# A nanobody against a Podarcis C-type lectin domain

The binder, a nanobody, covered a helix of the target, an adjacent strand and nearby loops, a surface mixing hydrophobic and charged side chains. The target was a C-type lectin domain-containing protein from Podarcis lizards.

Target sequence: MGPGASFHLPLLSFLVISFLQATSAGSSCPTGWMFFEKSCYGLFNQVPLKFTEAEKQCQSSGGNGHLASIMNGQEMSVVAAYVKDLYKAGKPVWIGLHSYDLPKSKAWKWTDSSVVSYHNWAPGQPSQASGDELCVELMAGDYLTWKAAPCTGKHPFLCRAPLEKKG

Starting nanobody: QVKLQQSGGGLVQPGGSLRLSCAASESVPRILLMGWYRQAPGNQRELVATIFSDGDTKYADSVKGRFTISRDNAKNTVYLQMNNLEPGDTAVYYCNLIDLRETGRVYDYWGQGTQVTVSS

The two are predicted to dock like this:
Amino acid sequence: MGPGASFHLPLLSFLVISFLQATSAGSSCPTGWMFFEKSCYGLFNQVPLKFTEAEKQCQSSGGNGHLASIMNGQEMSVVAAYVKDLYKAGKPVWIGLHSYDLPKSKAWKWTDSSVVSYHNWAPGQPSQASGDELCVELMAGDYLTWKAAPCTGKHPFLCRAPLEKKG
Amino acid sequence: QVKLQQSGGGLVQPGGSLRLSCAASESVPRILLMGWYRQAPGNQRELVATIFSDGDTKYADSVKGRFTISRDNAKNTVYLQMNNLEPGDTAVYYCNLIDLRETGRVYDYWGQGTQVTVSS
């Protein structure tokens, strides 16, 4: 990758763009995203967003993206290391877990509809709040432990999309 | 191709100590993290300790204060010093290295495992 040949020829520019997109779409993540175990992860840390806005941004990034689900301890460690590598001394980061009310309880759901089978709550979490929907952030510092927070807070956020195969 | 060479396990009495080593077979330009996992018979593999590229560490609650992870960055080697061992620490220990390439792709390498047995 390195030629400056992409300059201002309308038909050639379109062909080059289409050709590059076609060659990269089969087996690669968007530029700047991390690939791990059939998934692409992207940290968006320039413009903090409320949870629902962050989820929309992840969906608009292509590839069936959502705020990231985390299914096991290895994935948690890799995600934490990725965020920490990119976002030193940063703020808490949204992931895709959020609460909803049942008649006599509160339940948790990933925005990508993955089964909720793993958690890594910080001590004392999730806090017991009634009424309002709660959303889950990776705590600043090591980005390993989870805290429930009001969904209206504006945070950087982590997107995850499955690697799309074409065949 | 990166290979992880483990050494240092064995049989030890309760209260004893062991040091595990795990060396990468070649230089890895950008190690995102290294870590140790363990698996006892009939159990799932569990995280024991992680060391990040900046030297920060994280430990499972069950080993805090007894185990210490450290790294020699020049040798791409990670160590696990295990002190005050208990029978519940008996397991096969695996080292793990996560390599982040410039393409954004992560490669996940595992050592072959080292048996640690704590019994009187």
């Amino acid at each position: 990758m390195g030629p400056g040949a992409s300059f201002h020829l309308p038909l050639l520019s379109f062909l080059v763009i289409s050709f590059l997109q076609a060659t990269s779409a089969g087996s690669s993540c968007p530029t700047g995203w991390m690939f791990f175990e059939k998934s692409c992860y992207g940290l968006f840390n320039q413009v903090p967003l409320k949870f629902t806005e962050a989820e929309k941004q992840c969906q608009s990034s292509g590839g069936n993206g959502h705020l990231a689900s985390i299914m096991n301890g290895q994935e948690m460690s890799v995600v934490a290391a990725y965020v920490k590598d990119l976002y030193k001394a940063g703020k808490p980061v949204w992931i895709g877990l959020h609460s909803y009310d049942l008649p006599k309880s509160k339940a948790w759901k990933w925005t990508d509809s993955s089964v909720v089978s793993y958690h890594n709550w910080a001590p004392g979490q999730p806090s017991q709040a009634s009424g309002d929907e709660l959303c889950v952030e990776l705590m600043a510092g090591d980005y390993l432990t989870w805290k429930a927070a009001p969904c209206t807070g504006k945070h950087p956020f982590l997107c995850r999309a499955p690697l799309e195969k074409k065949g | 191709q990166v290979k992880l060479q483990q050494s240092g396990g064995g049989l030890v009495q309760p209260g004893g100590s062991l040091r595990l080593s795990c060396a990468a077979s070649e230089s890895v330009p950008r190690i995102l993290l290294m870590g140790w996992y363990r698996q006892a018979p009939g159990n799932q593999r569990e995280l024991v300790a992680t060391i990040f590229s900046d030297g920060d560490t994280k430990y499972a609650d069950s080993v805090k204060g007894r185990f210490t992870i450290s790294r020699d960055n020049a040798k791409n080697t990670v160590y696990l010093q295990m002190n005050n061992l208990e029978p519940g620490d008996t397991a096969v220990y695996y080292c793990n290295l996560i390599d982040l390439r410039e393409t954004g792709r992560v490669y996940d390498y595992w050592g072959q495992g080292t048996q640690v047995t704590v019994s009187s």

Numbering is sequential along each chain and follows no antibody scheme. All structures and outcomes were computed, and none was confirmed by experiment. Each mutant was built on, and compared with, the best design so far, called the template.

## 1. p.Gly104Met

The binder's Gly104, in CDR3, made a backbone-to-backbone hydrogen bond with target Phe35. With p.Gly104Met, predicted affinity increased, and the mutant became the template. Methionine kept that bond and lay against target Gly32 and Tyr82, probably covering surface that glycine left bare.

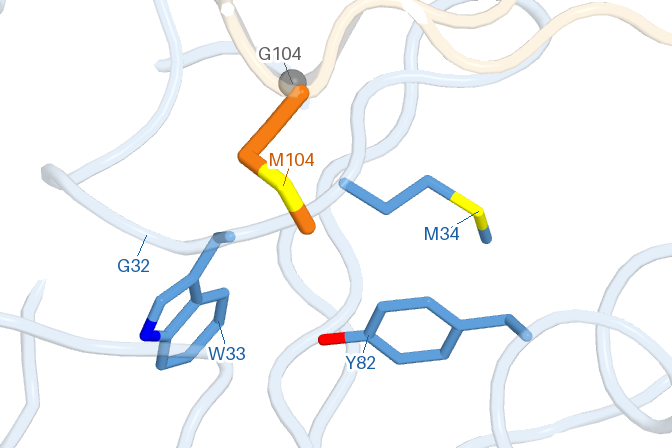
The p.Gly104Met replacement beside target Gly32, Trp33, Met34 and Tyr82, with the old residue gray, the new one orange and the target's residues blue. Each close-up shows one of several predicted models, with close polar atoms joined by dashes; the text counts only contacts that most of the models share.

## 2. p.Asp56Trp/p.Val106Ser/p.Asp108His

In CDR2, Asp56 formed a salt bridge with target Lys84. In CDR3, Val106 rested on target Met34, Phe35 and Phe36 and bonded to the Phe35 backbone, while Asp108 sat near target Glu37.

This form was predicted to perform far worse than the template. No reliable pose emerged. Losing valine's hydrophobic contact may have contributed, but the replacements could not be separated.

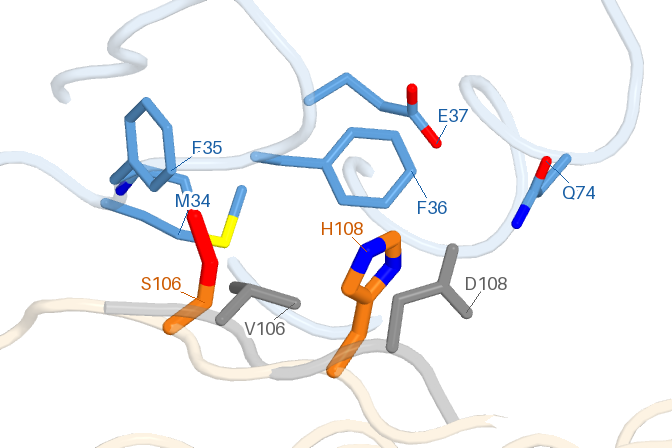
The p.Val106Ser/p.Asp108His replacements near target Met34, Phe35, Phe36, Glu37 and Gln74.

## 3. p.Leu33Met/p.Asp56Tyr/p.Leu100Val/p.Val106Asn

Leu33, in CDR1, touched target Ser77, and Leu100, in CDR3, grazed target Met34 and Asp85. Asp56 and Val106 held the contacts just described.

Binding was modelled for the combination, which hurt it severely and left the binder's placement uncertain. A polar residue at 106, facing a hydrophobic strand, was again one suspect among several.

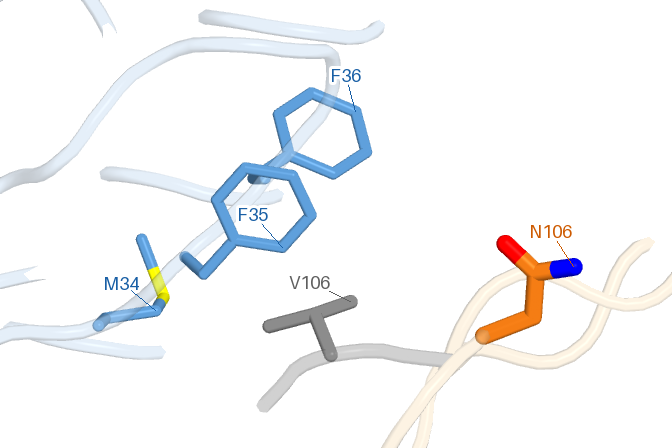
The p.Val106Asn replacement, laid onto the earlier pose, with target Met34, Phe35 and Phe36.

## 4. p.Leu33Phe/p.Asp56Ile/p.Ile98Val/p.Asp108Glu

The binder's Leu33 and Ile98 (CDR3) met the target helix at Ser77 and Val78, respectively. Asp56 paired with target Lys84, and Asp108 neighbored target Glu37.

With these replacements, the predicted verdict was improvement, and all were carried forward. Phe33 spread across target Gln74, Ser77 and Val78, whereas Val98 only brushed the helix. Ile56 traded the salt bridge for contact with target Asp142. Glu108 lay against target Phe36 and hydrogen-bonded to target Gln74, as did the binder's Tyr37 and Asn96.

Elsewhere, Met104 gained target Trp33, while Leu32 lost target Asp85 and Phe52 lost target Ala80. Fuller engagement around Gln74 plausibly outweighed the losses, though this mutant credited no single replacement.

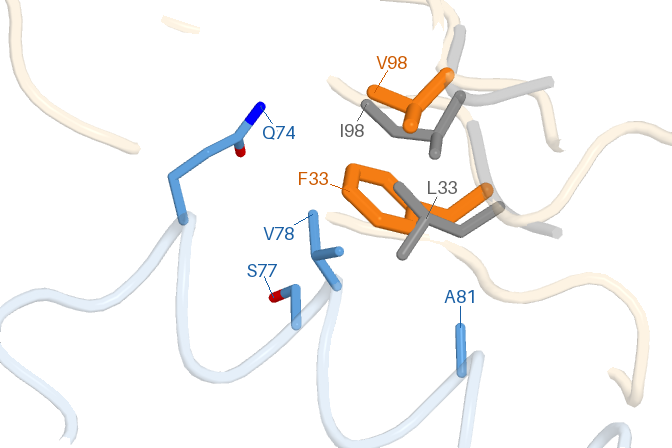
The p.Leu33Phe/p.Ile98Val replacements with target Gln74, Ser77, Val78 and Ala81.

## 5. p.Phe33Leu/p.Phe52Tyr/p.Val106Ile

Phe33 covered the target helix, Phe52 in CDR2 touched target Ser77, Ala81 and Leu144, and Val106 contacted target Met34 and Phe36.

Predicted affinity fell far below the template's, and no dependable pose was found. Each replacement was conservative, suggesting that at least one site was sensitive to shape.

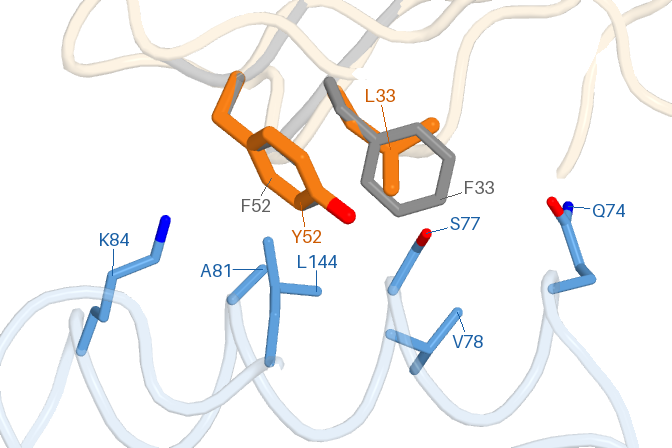
The p.Phe52Tyr/p.Phe33Leu replacements, overlaid on the earlier pose, with target Gln74, Ser77, Val78, Ala81, Lys84 and Leu144.

## 6. p.Lys58Val

In this template, Lys58 of CDR2 hydrogen-bonded to target Ser77 and the backbone of target Gly73. The p.Lys58Val form performed worse in the prediction. Valine merely skimmed target Leu144, and its short, nonpolar side chain could make neither bond, which probably explained the drop.

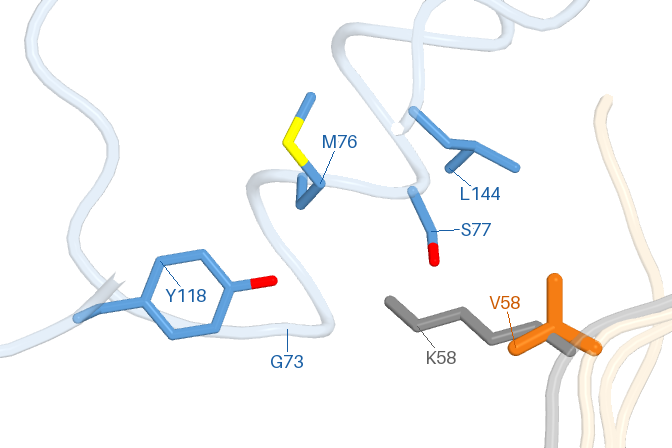
The p.Lys58Val replacement with target Gly73, Met76, Ser77, Tyr118 and Leu144.

## 7. p.Val106Phe

Val106 sat against target Met34 and Phe36, its backbone bonded to target Phe35. Tested alone, p.Val106Phe greatly hurt predicted binding, and the complex could not be modelled with confidence. Hydrophobicity was evidently insufficient: the ring was probably too bulky where the two backbones met.

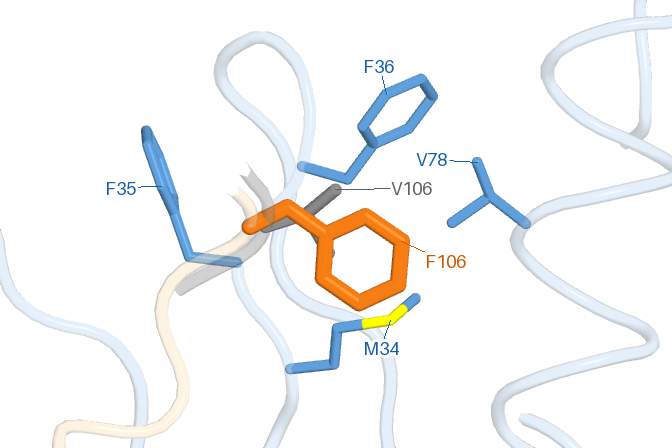
The p.Val106Phe replacement, placed on the earlier pose, with target Met34, Phe35, Phe36 and Val78.

## 8. p.Glu108Asp

Glu108 touched target Phe36 and bonded to target Gln74, despite the like charge of target Glu37 nearby. For this reversion, the computed verdict was impairment. Aspartate lost both contacts but remained near Glu37, so glutamate's extra methylene apparently supplied useful reach.

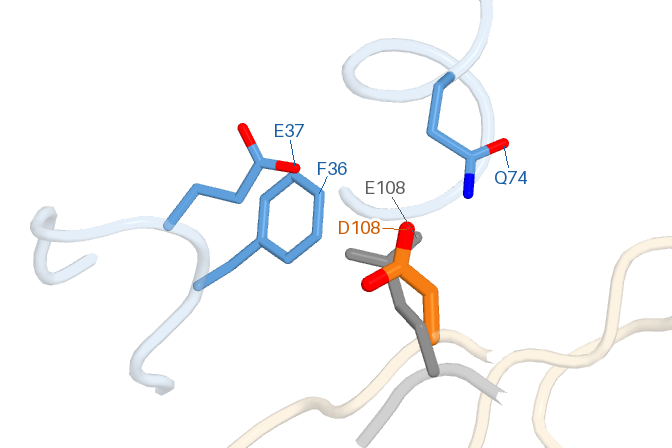
The p.Glu108Asp replacement with target Phe36, Glu37 and Gln74.

## 9. p.Met104Gly

Met104 now lay against target Trp33, Met34 and Tyr82. With p.Met104Gly, predicted affinity decreased relative to the template. Only the backbone bond to target Phe35 survived, supporting the inference from the first mutant that the side chain itself contributed.

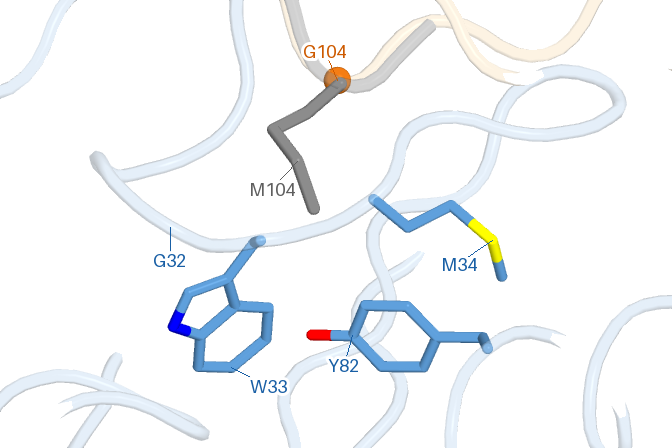
The p.Met104Gly replacement with target Gly32, Trp33, Met34 and Tyr82.

## 10. p.Phe33Gln/p.Leu100Phe/p.Val106Met

Phe33 lay on the target helix and Val106 on the strand, while Leu100 made glancing contact with target Met34 and Asp85.

This form was predicted to perform far worse, with no trustworthy pose. Losing the ring at 33 or crowding the strand at 100 or 106 could each have been responsible.

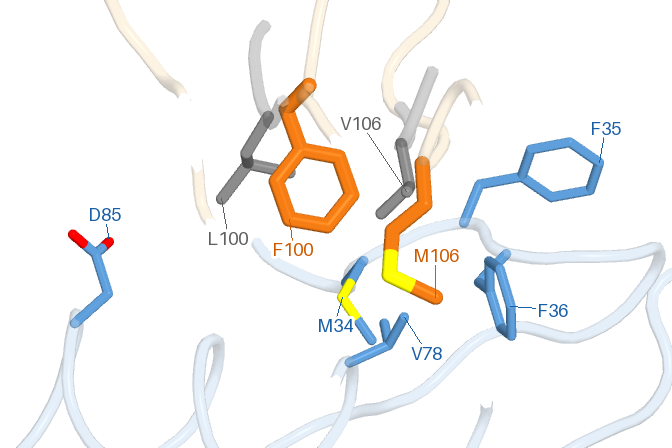
The p.Val106Met/p.Leu100Phe replacements, superposed on the earlier pose, with target Met34, Phe35, Phe36, Val78 and Asp85.

## 11. p.Asp99Ser/p.Arg101Asp/p.Glu102Arg

None of these charged CDR3 residues touched the target consistently. Together, the replacements helped predicted binding, and the mutant became the template.

The new residues made no lasting contact either, and Met104 lost its packing against target Trp33 and Met34. The contacts did not explain the gain, though altered loop shape or charge was a possibility.

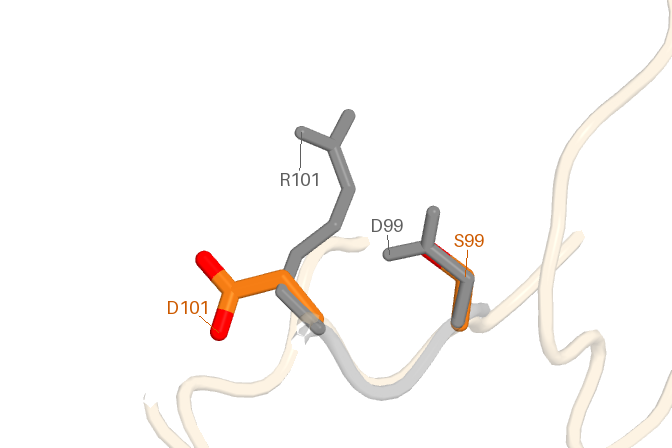
The p.Asp99Ser/p.Arg101Asp replacements, with no target residue close enough to draw.

## 12. p.Arg105Asn

Arg105, in CDR3, leaned on target Phe35. With p.Arg105Asn, the predicted verdict was impairment. Asparagine hardly reached Phe35, suggesting that arginine's long side chain gave better cover to the aromatic residue.

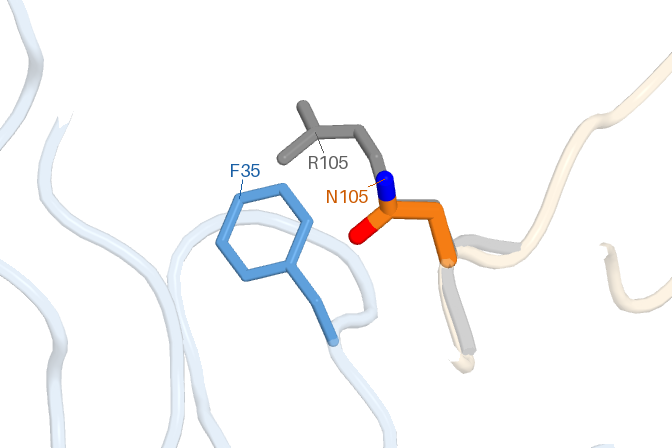
The p.Arg105Asn replacement beside target Phe35.

## 13. p.Leu32Tyr/p.Phe52Leu/p.Asp54Thr

Leu32, in CDR1, touched target Ala81, and Phe52 spanned target Ser77, Ala81 and Leu144. Asp54, in CDR2, formed a salt bridge with target Lys84.

Predicted affinity dropped sharply, and the binder found no convincing placement. Added bulk at 32, the missing ring at 52 and the lost charge at 54 were all plausible causes.

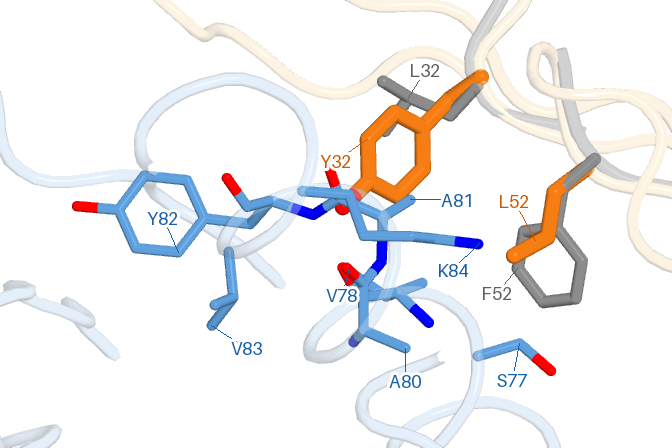
The p.Leu32Tyr/p.Phe52Leu replacements, set on the earlier pose, with target residues Ser77, Val78 and Ala80 through Lys84.

## 14. p.Phe33Tyr/p.Thr50Ile/p.Phe52Trp/p.Val106Ile

Phe33 and Phe52 lay along the target helix, Thr50 in CDR2 grazed target Ser77, and Val106 held the strand.

This form performed far worse than the template in the prediction. Tyr33 kept target Ser77 but exchanged Gln74 and Val78 for Ala81, and Trp52 exchanged target Ser77 for Lys84. Ile50 still only grazed Ser77. Ile106 kept its strand contacts and added target Val78, while Leu32 regained target Asp85. The larger side chains may have shifted the fit along the helix, at a cost the new contacts did not repay.

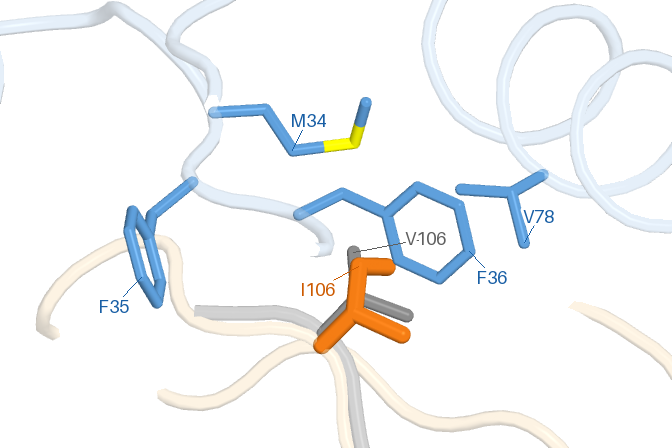
The p.Val106Ile replacement with target Met34, Phe35, Phe36 and Val78, the old binder laid onto the new pose.

## 15. p.Phe33Tyr/p.Asp54Glu/p.Glu108Ser

Phe33 and Glu108 both reached target Gln74, Glu108 also touched target Phe36, and Asp54 paired with target Lys84.

The combination badly hurt predicted binding. Glu54 preserved the salt bridge. Ser108 still bonded to Gln74 and removed the charge near target Glu37, but lost Phe36. Both Tyr33 and the binder's framework Tyr37 lost contact with Gln74. Weaker engagement of Gln74 and Phe36 was a likely cause, though no replacement was isolated.

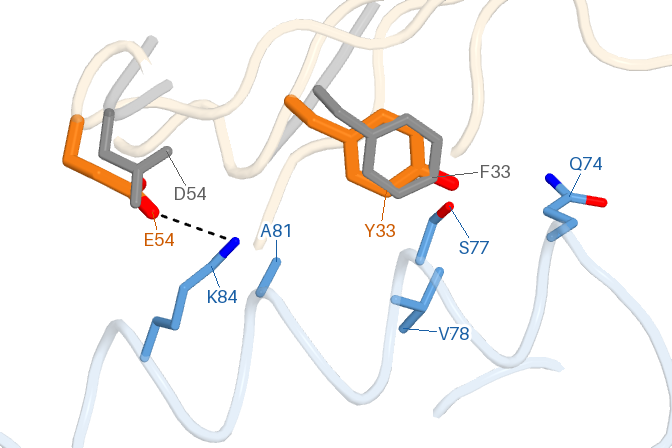
The p.Phe33Tyr/p.Asp54Glu replacements with target Gln74, Ser77, Val78, Ala81 and Lys84.

## The resulting design

Mutant 11 was the best overall, with a confidently modelled interface and far better predicted binding than the start. It carried p.Leu33Phe/p.Asp56Ile/p.Ile98Val/p.Asp99Ser/p.Arg101Asp/p.Glu102Arg/p.Gly104Met/p.Asp108Glu.

Final nanobody: QVKLQQSGGGLVQPGGSLRLSCAASESVPRILFMGWYRQAPGNQRELVATIFSDGITKYADSVKGRFTISRDNAKNTVYLQMNNLEPGDTAVYYCNLVSLDRTMRVYEYWGQGTQVTVSS

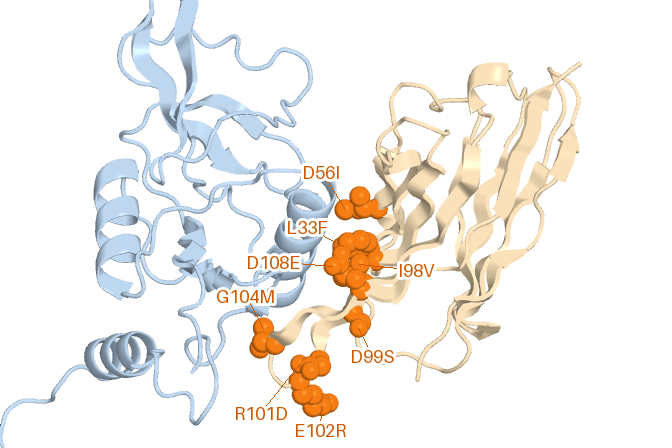
The final complex, with the target pale blue, the binder pale orange and side chains differing from the start as orange spheres.

## What this target wants

Along the target strand, the predictions favored backbone bonds to Phe35 from binder positions 104 and 106. They preferred methionine at 104 against target Tyr82, a long arginine at 105 over Phe35, and compact valine at 106 against Met34 and Phe36. At 108, glutamate's reach to target Phe36 and Gln74 seemed worth the nearby like charge.

On the helix, the favored design used hydrophobic Leu32, Phe33 and Phe52, with Tyr37 and Asn96 bonding to target Gln74. Arg30 and Asp54 supplied opposite charges to target Asp85 and Lys84. These preferences were less certain, since none was tested alone. Lysine outperformed valine at 58, although it was not among the final design's contacts.

The predictions argued against shortening residues 104, 105 or 108 and against an aromatic ring at 106. Every mutant that altered Val106 or Phe52, or replaced Phe33, fared far worse, although all but one carried several replacements.